Researcher: A lone tryptophan sits among leucines, methionines and phenylalanines at this site on a polyketide cyclase from a Chloroflexota bacterium. The target sequence is: MAKHERSLDSTAPPERVWRLWSDVSTWPRWNPDVLAISLAGPFASGTHGSMTTKAGGTHQIELADVRPGQAFTLVTAPVPLSTFSFECRIAPGGQGSRISQGVSMRGPLGWLFSGMMGERMAEGFKPVLQGLSQAAQAS

The starting design, an 84-residue minibinder, is: NKDKKEALKIAKKLEKSDNKSLAKFAKDLRKEIKKTKFSDKEYKQLLKLAKYLESIDEQGITDEEFMSPEGQDKFQEFIFKNLP

Co-folded model of the target and the binder:
Amino acid sequence: MAKHERSLDSTAPPERVWRLWSDVSTWPRWNPDVLAISLAGPFASGTHGSMTTKAGGTHQIELADVRPGQAFTLVTAPVPLSTFSFECRIAPGGQGSRISQGVSMRGPLGWLFSGMMGERMAEGFKPVLQGLSQAAQAS
Amino acid sequence: NKDKKEALKIAKKLEKSDNKSLAKFAKDLRKEIKKTKFSDKEYKQLLKLAKYLESIDEQGITDEEFMSPEGQDKFQEFIFKNLP
């Protein structure tokens, strides 16, 4: 499966980054793409929710592969031709963190959407990671 | 399937577009529609996608404009808002 990813080295320690990323109520304050987001449960695999983005409107979401302090995947509500999974990771790096966000696309047209728009979507992850890092440094 | 036939017709037309990215996307889309059996709902979505791309071509949107950050933001908006 094709994967499109960006990374950033942050001076914030991993636990501060995780505290912000796992608290979705903070996202509209630091994530330039998100207008609103809520979860119908804890920040854990299988929890469903809703997210409103500036460009894409309101979508159902689901958390998958949550590894506390390390990683999670946010799966958008299915577009039957393709499912978009946003894969988020935190690793220690130097005295801070290396943080990343990627997207993978599954379904009958996943390869086509990946080829057309995947890298351009990933360019949009840069300001998201920058906002997260800055927020984590300031807390 | 009527939606399948119409989507293929539109894609074939778009393969001739001066917008190279659109023409390539349409060629690949047509190939996938021919080799893969989709559900009735999926054929409706394929037709919506084909019609969107047709509207881009009919508006005279250039390859550079379609592939620009603005053009790609609008395409992503279509995918997430209108295609489901």

What surface does it face?

Modeller: A mostly nonpolar one. The target's W111 lies in a helical stretch with L109, L112, F113, M116, M117, R120 and M121, near the strand residue F84 and a loop running from P78 to L81. Every structure and outcome here is computed, with effects on binding inferred from models of the complex rather than measured.

Researcher: Take the binder edits M to F at position 67 and Q to W at position 72. M67 grazes the target's M116, and Q72 rests on its R120.

Modeller: This mutant underperforms in silico against the incumbent, the best design so far. W72 covers the target's M116, M117 and R120, and F67 makes a backbone hydrogen bond to R120. However, binder L49 and F75 lose contacts, so the added bulk may disturb neighbouring packing.

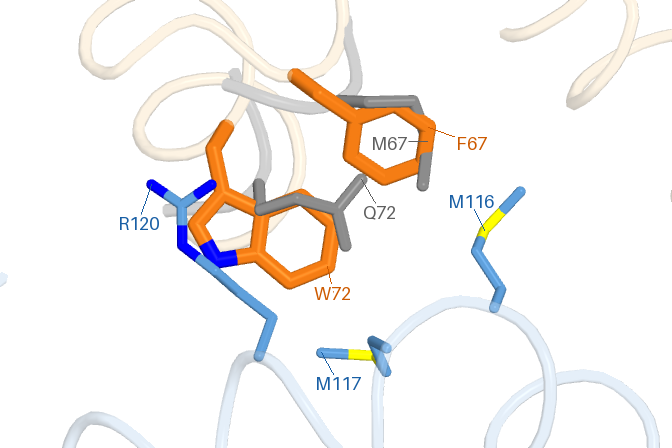
Binder edits Q to W at position 72 and M to F at position 67 beside target M116, M117 and R120, with old side chains gray, new ones orange and target residues blue. Only one of the repeated predictions is pictured each time, with dashes for its possible hydrogen bonds; the text follows the consensus of the predictions, so the two can differ.

Researcher: What about L to R at position 46 with F to I at position 66? L46 touches the target's L81 and L109, and F66 its M116.

Modeller: The predicted effect is strongly negative, and the model cannot place the binder reliably. A charge between leucines is plausibly costly, though the lost ring may matter too.

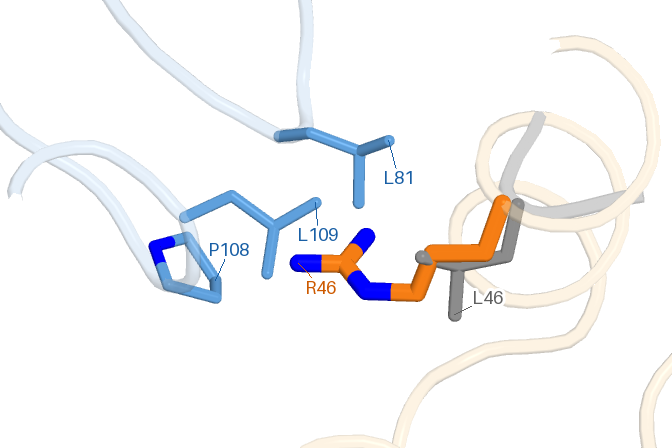
L to R at position 46 near target L81, P108 and L109, with the mutant laid onto the earlier pose.

Researcher: And E to P at position 42 with K to P at position 81? They contact the target's L81 and G56, respectively.

Modeller: The pair underperforms in silico. Both prolines only brush the target, and binder L46 exchanges its leucine partners for the target's P80. Proline lacks a backbone NH and may distort these helices.

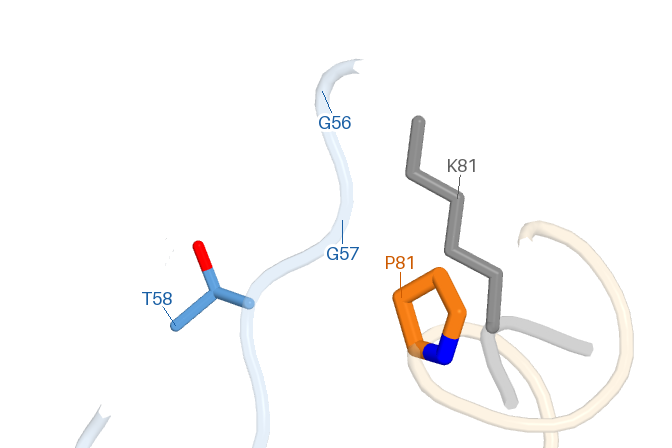
K to P at position 81 beside target G56, G57 and T58.

Researcher: Consider F to M at position 25 and E to D at position 42. F25 spans the target's L112, F113 and M116, while E42 meets its L81.

Modeller: The predicted effect is neutral, so the incumbent stays. M25 keeps the target's L112 and M116, and D42 keeps its L81. A long, flexible methionine seems able to replace much of the ring.

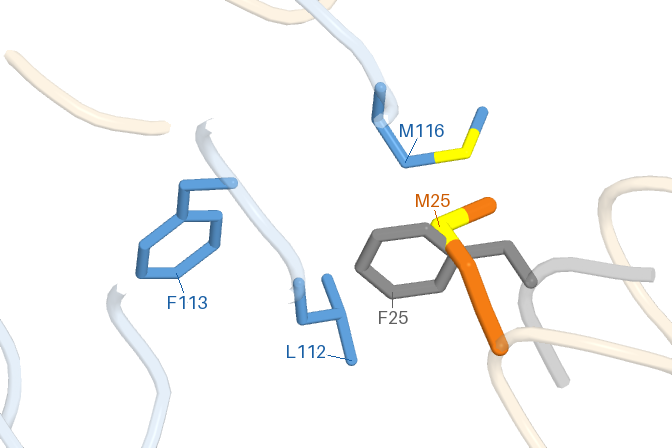
F to M at position 25 against target L112, F113 and M116.

Researcher: How about L to F at position 29 and E to K at position 77? L29 lies against the target's L109, and E77 skims its A55.

Modeller: Here the predicted effect is negative. K77 stays peripheral, but F29 gives up the target's L109 for a glancing touch on L112, and binder F25 loses the target's F113. The ring may fit poorly in the leucine's space.

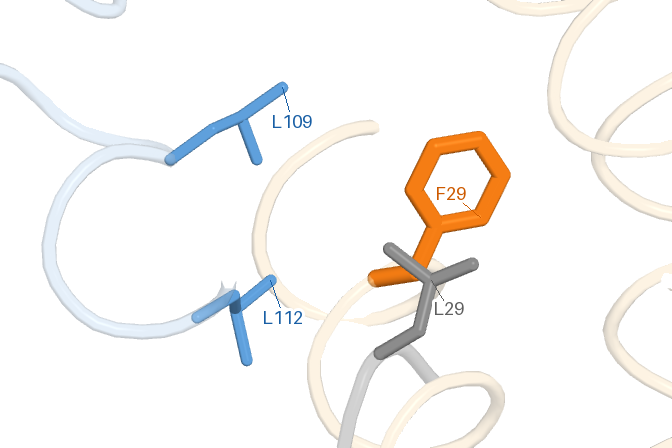
L to F at position 29 near target L109 and L112.

Researcher: Next come Q to V at position 72, which touches the target's R120, and L to F at position 83, which touches its V79.

Modeller: Together they underperform in silico. V72 adds the target's M117, but F83 hardly reaches its V79, and binder L49 loses the target's F113. Those losses may outweigh the gain.

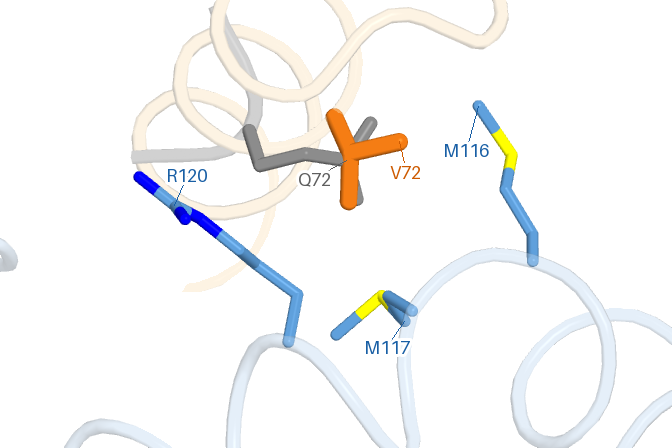
Q to V at position 72 beside target M116, M117 and R120.

Researcher: What of G to S at position 60 and Q to S at position 72? G60 has no lasting target contact, and Q72 sits against the target's R120.

Modeller: In silico, the mutant is about level with the incumbent, which stays. S60 makes no lasting contact either. S72 keeps the target's R120 and hydrogen-bonds to its M116 backbone, while gains and losses elsewhere appear to cancel.

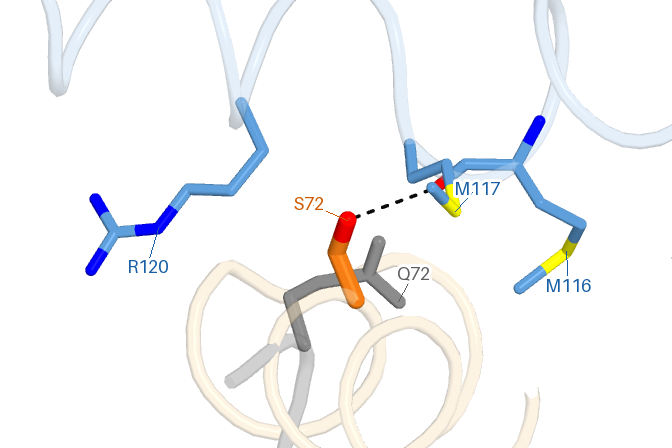
Q to S at position 72 beside target M116, M117 and R120.

Researcher: Suppose Q to V at position 72 comes with I to F at position 79. Q72 meets the target's R120, and I79 its F84, F113 and M117.

Modeller: That outperforms in silico, and both edits carry forward. Binder F79 keeps the isoleucine's partners and adds the target's V79, while V72 covers its M116, M117 and R120. The ring probably fills this nonpolar hollow better, though neither edit appears alone.

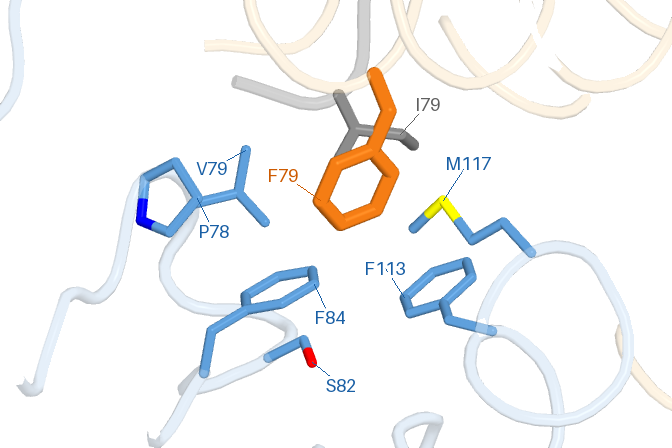
I to F at position 79 among target P78, V79, S82, F84, F113 and M117.

Researcher: Now Q to L at position 76 and F to L at position 80? Q76 touches the target's M117. F80 contacts its G56, P78, F84 and M121, with a backbone hydrogen bond to H59.

Modeller: The predicted effect is sharply negative. The binder shifts, leaving L76 on the target's P78 and L80 on its H59 and P78. Losing the ring's reach to the target's F84 and M121 may remove an anchor.

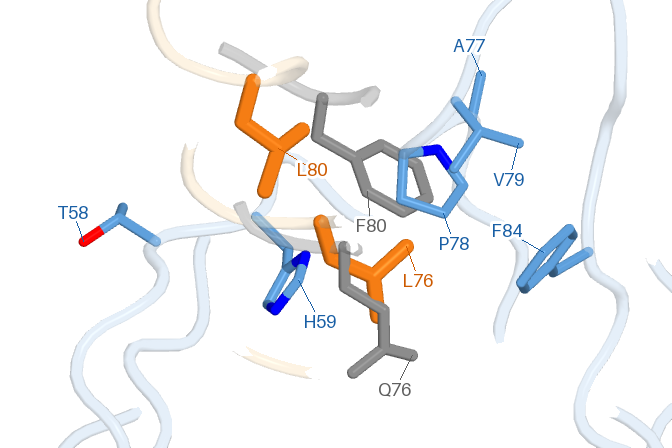
F to L at position 80 and Q to L at position 76 near target H59, P78 and F84, with the old binder laid onto the new pose.

Researcher: And Q to L at position 76 with L to F at position 83? The old residues touch the target's M117 and V79, respectively.

Modeller: It underperforms in silico by a wide margin. L76 reaches the target's M117, R120 and M121, and F83 keeps its V79, so local contacts explain little. Binder L29, T36 and K81 lose contacts elsewhere. Each edit also appears in another losing mutant, leaving both suspect.

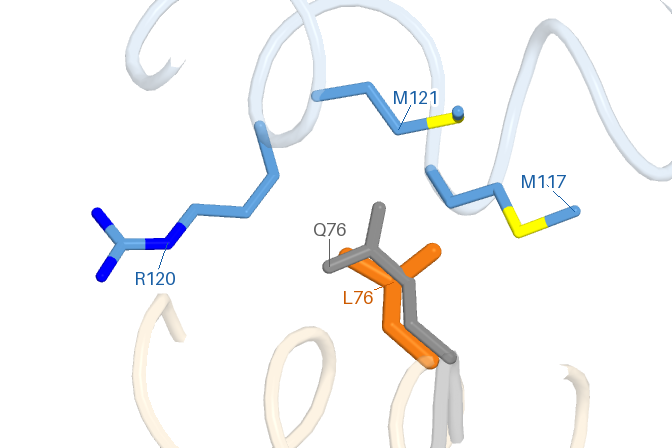
Q to L at position 76 beside target M117, R120 and M121.

Researcher: Take A to L at position 11 and P to N at position 84. A11 has no regular target partner, and binder P84 rests on the target's V79.

Modeller: The predicted effect is positive, and this becomes the incumbent. L11 remains off the interface, and N84 only brushes the target's H59 and P80. Contacts don't explain the gain, though better internal packing or a freer chain end might.

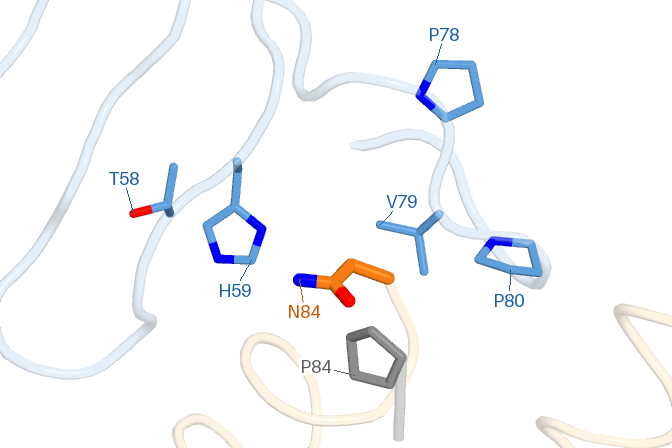
P to N at position 84 near target H59, P78, V79 and P80.

Researcher: What about E to Q at position 42 and E to D at position 77? E42 touches the target's P80 and L81, and E77 grazes its A55.

Modeller: This mutant outperforms in silico, so both edits stay. Q42 keeps those partners and hydrogen-bonds to the backbone of the target's P80, while D77 has no stable contact. An amide can donate to a carbonyl where a charged glutamate cannot, which likely helps.

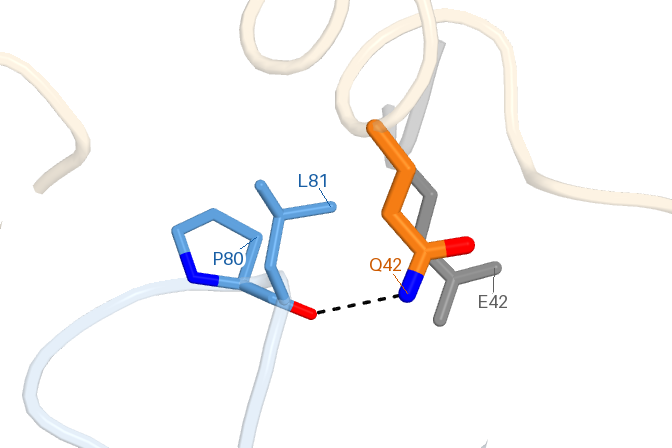
E to Q at position 42 beside target P80 and L81.

Researcher: Then F to Y at position 75 with F to S at position 80? F75 lies on the target's M116 and M117, and F80 on its P78, F84, M117 and M121.

Modeller: The predicted effect is negative and large. The pose moves, and although Y75 adds the target's V79 and F113, S80 only skims its T58, H59 and P78. Both replacements of binder F80 accompany a shift, supporting an anchoring role.

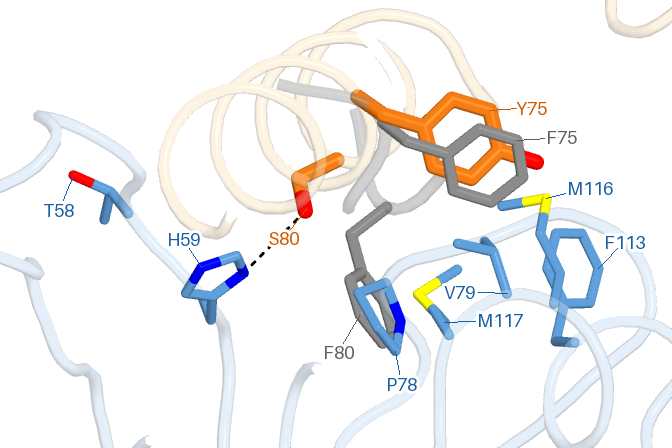
F to S at position 80 and F to Y at position 75 near target H59, P78, M116 and M117, with the old binder laid onto the new pose.

Researcher: How do F to L at position 25 and F to V at position 75 fare? F25 covers the target's L112, F113 and M116, and F75 its M116 and M117.

Modeller: They underperform badly in silico. L25 retains only the target's L112, and V75 only its M116. These smaller side chains probably leave the helical face poorly covered.

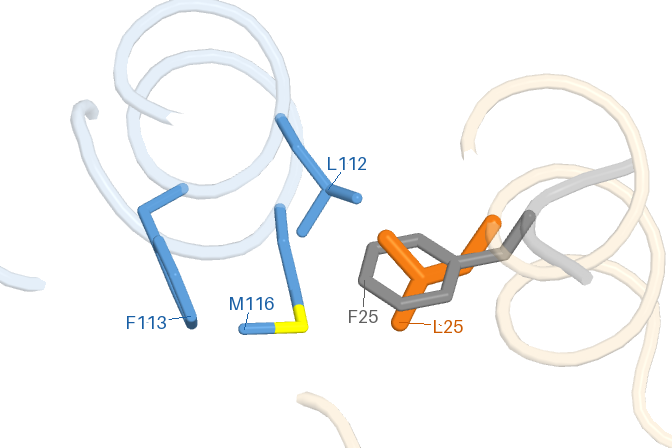
F to L at position 25 against target L112, F113 and M116.

Researcher: Consider F to L at position 79 and N to P at position 84. F79 contacts the target's V79, F84, F113 and M117, and N84 brushes its P78 to P80 stretch.

Modeller: A strongly negative effect is predicted. L79 loses the target's V79 and F84, and the restored proline only grazes its A77 and P78. Leucine seems too small to bridge the hollow, though the proline may share the cost.

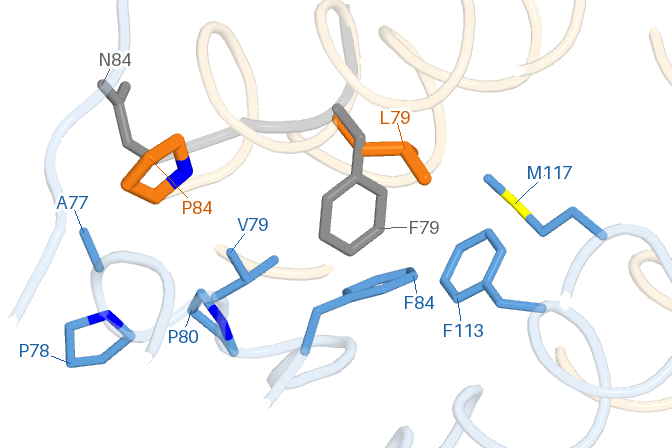
F to L at position 79 and N to P at position 84 near target P78, V79, F84 and F113, with the old binder laid onto the new pose.

Researcher: And Q to W at position 42 with L to M at position 46? Q42 hydrogen-bonds to the target's P80 backbone, and both touch its L81.

Modeller: In silico, that underperforms heavily. Both new residues reach the target's V79 and L109 but leave its L81, and the hydrogen bond disappears. Extra nonpolar bulk apparently cannot replace that fit.

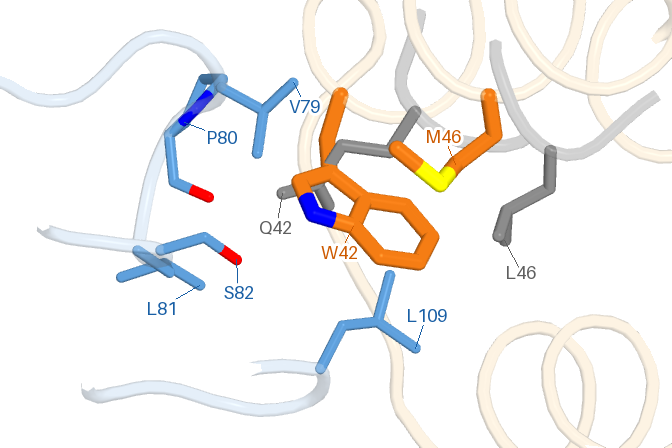
Q to W at position 42 and L to M at position 46 near target V79, P80, L81 and L109.

Researcher: What of F to L at position 25 with L to M at position 29? F25 meets the target's L112, F113 and M116, and L29 its L109 and L112.

Modeller: The predicted effect is steeply negative. Each new residue holds only the target's L112. Leucine at position 25 again misses the target's M116, which methionine there reaches, suggesting that length matters.

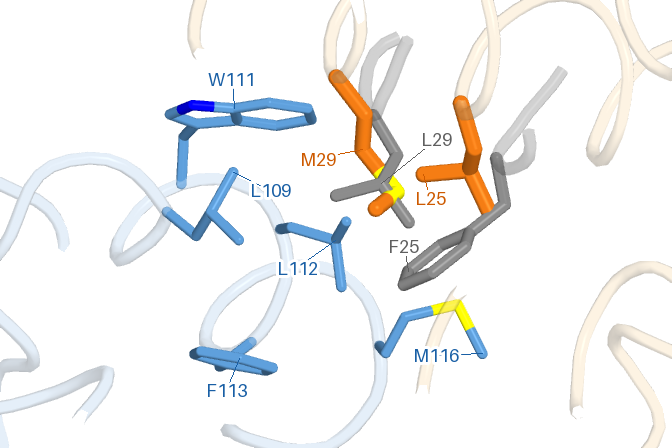
F to L at position 25 and L to M at position 29 beside target L109, L112, F113 and M116.

Researcher: How about L to V at position 29 and E to D at position 32? L29 touches the target's L109 and L112, and E32 its P108 and L109.

Modeller: The mutant greatly underperforms in silico. V29 scarcely meets the target's L112, and D32 loses its P108. Shortening both side chains probably loosens this edge.

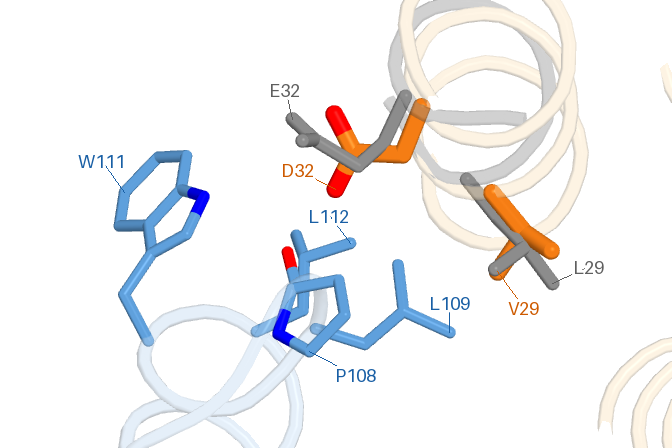
E to D at position 32 and L to V at position 29 near target P108, L109, W111 and L112.

Researcher: Which design comes out best overall?

Modeller: The incumbent with binder L11, Q42, V72, D77, F79 and N84. It far outperforms the start in silico, with a confidently predicted interface. Its sequence is: NKDKKEALKILKKLEKSDNKSLAKFAKDLRKEIKKTKFSDKQYKQLLKLAKYLESIDEQGITDEEFMSPEGVDKFQDFFFKNLN

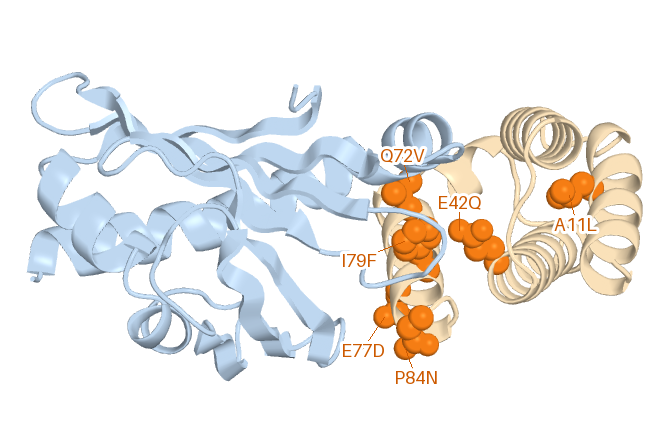
The whole final complex, with the target pale blue, the binder pale orange and side chains that differ from the start as orange spheres.

Researcher: So what does this target want from a binder?

Modeller: The predictions favor broad, well-fitted nonpolar coverage, although paired edits make individual roles inferences. Binder F79 and F80 supply rings around the target's F84 and M117, and F25 and F75 cover its helical face, with methionine apparently tolerated at position 25. Leucines suit binder positions 29 and 46, facing the target's L109 and L81.

At the rim, the models favor glutamine at binder position 42 to hydrogen-bond with the target's P80 backbone. Compact V72 fits beside the target's R120, which forms a salt bridge with binder D73.

The predictions argue against shrinking the central rings, putting charge among the leucines, or placing prolines in the contacting helices. They also disfavor leucine at position 76, and added bulk at positions 29, 42 and 83.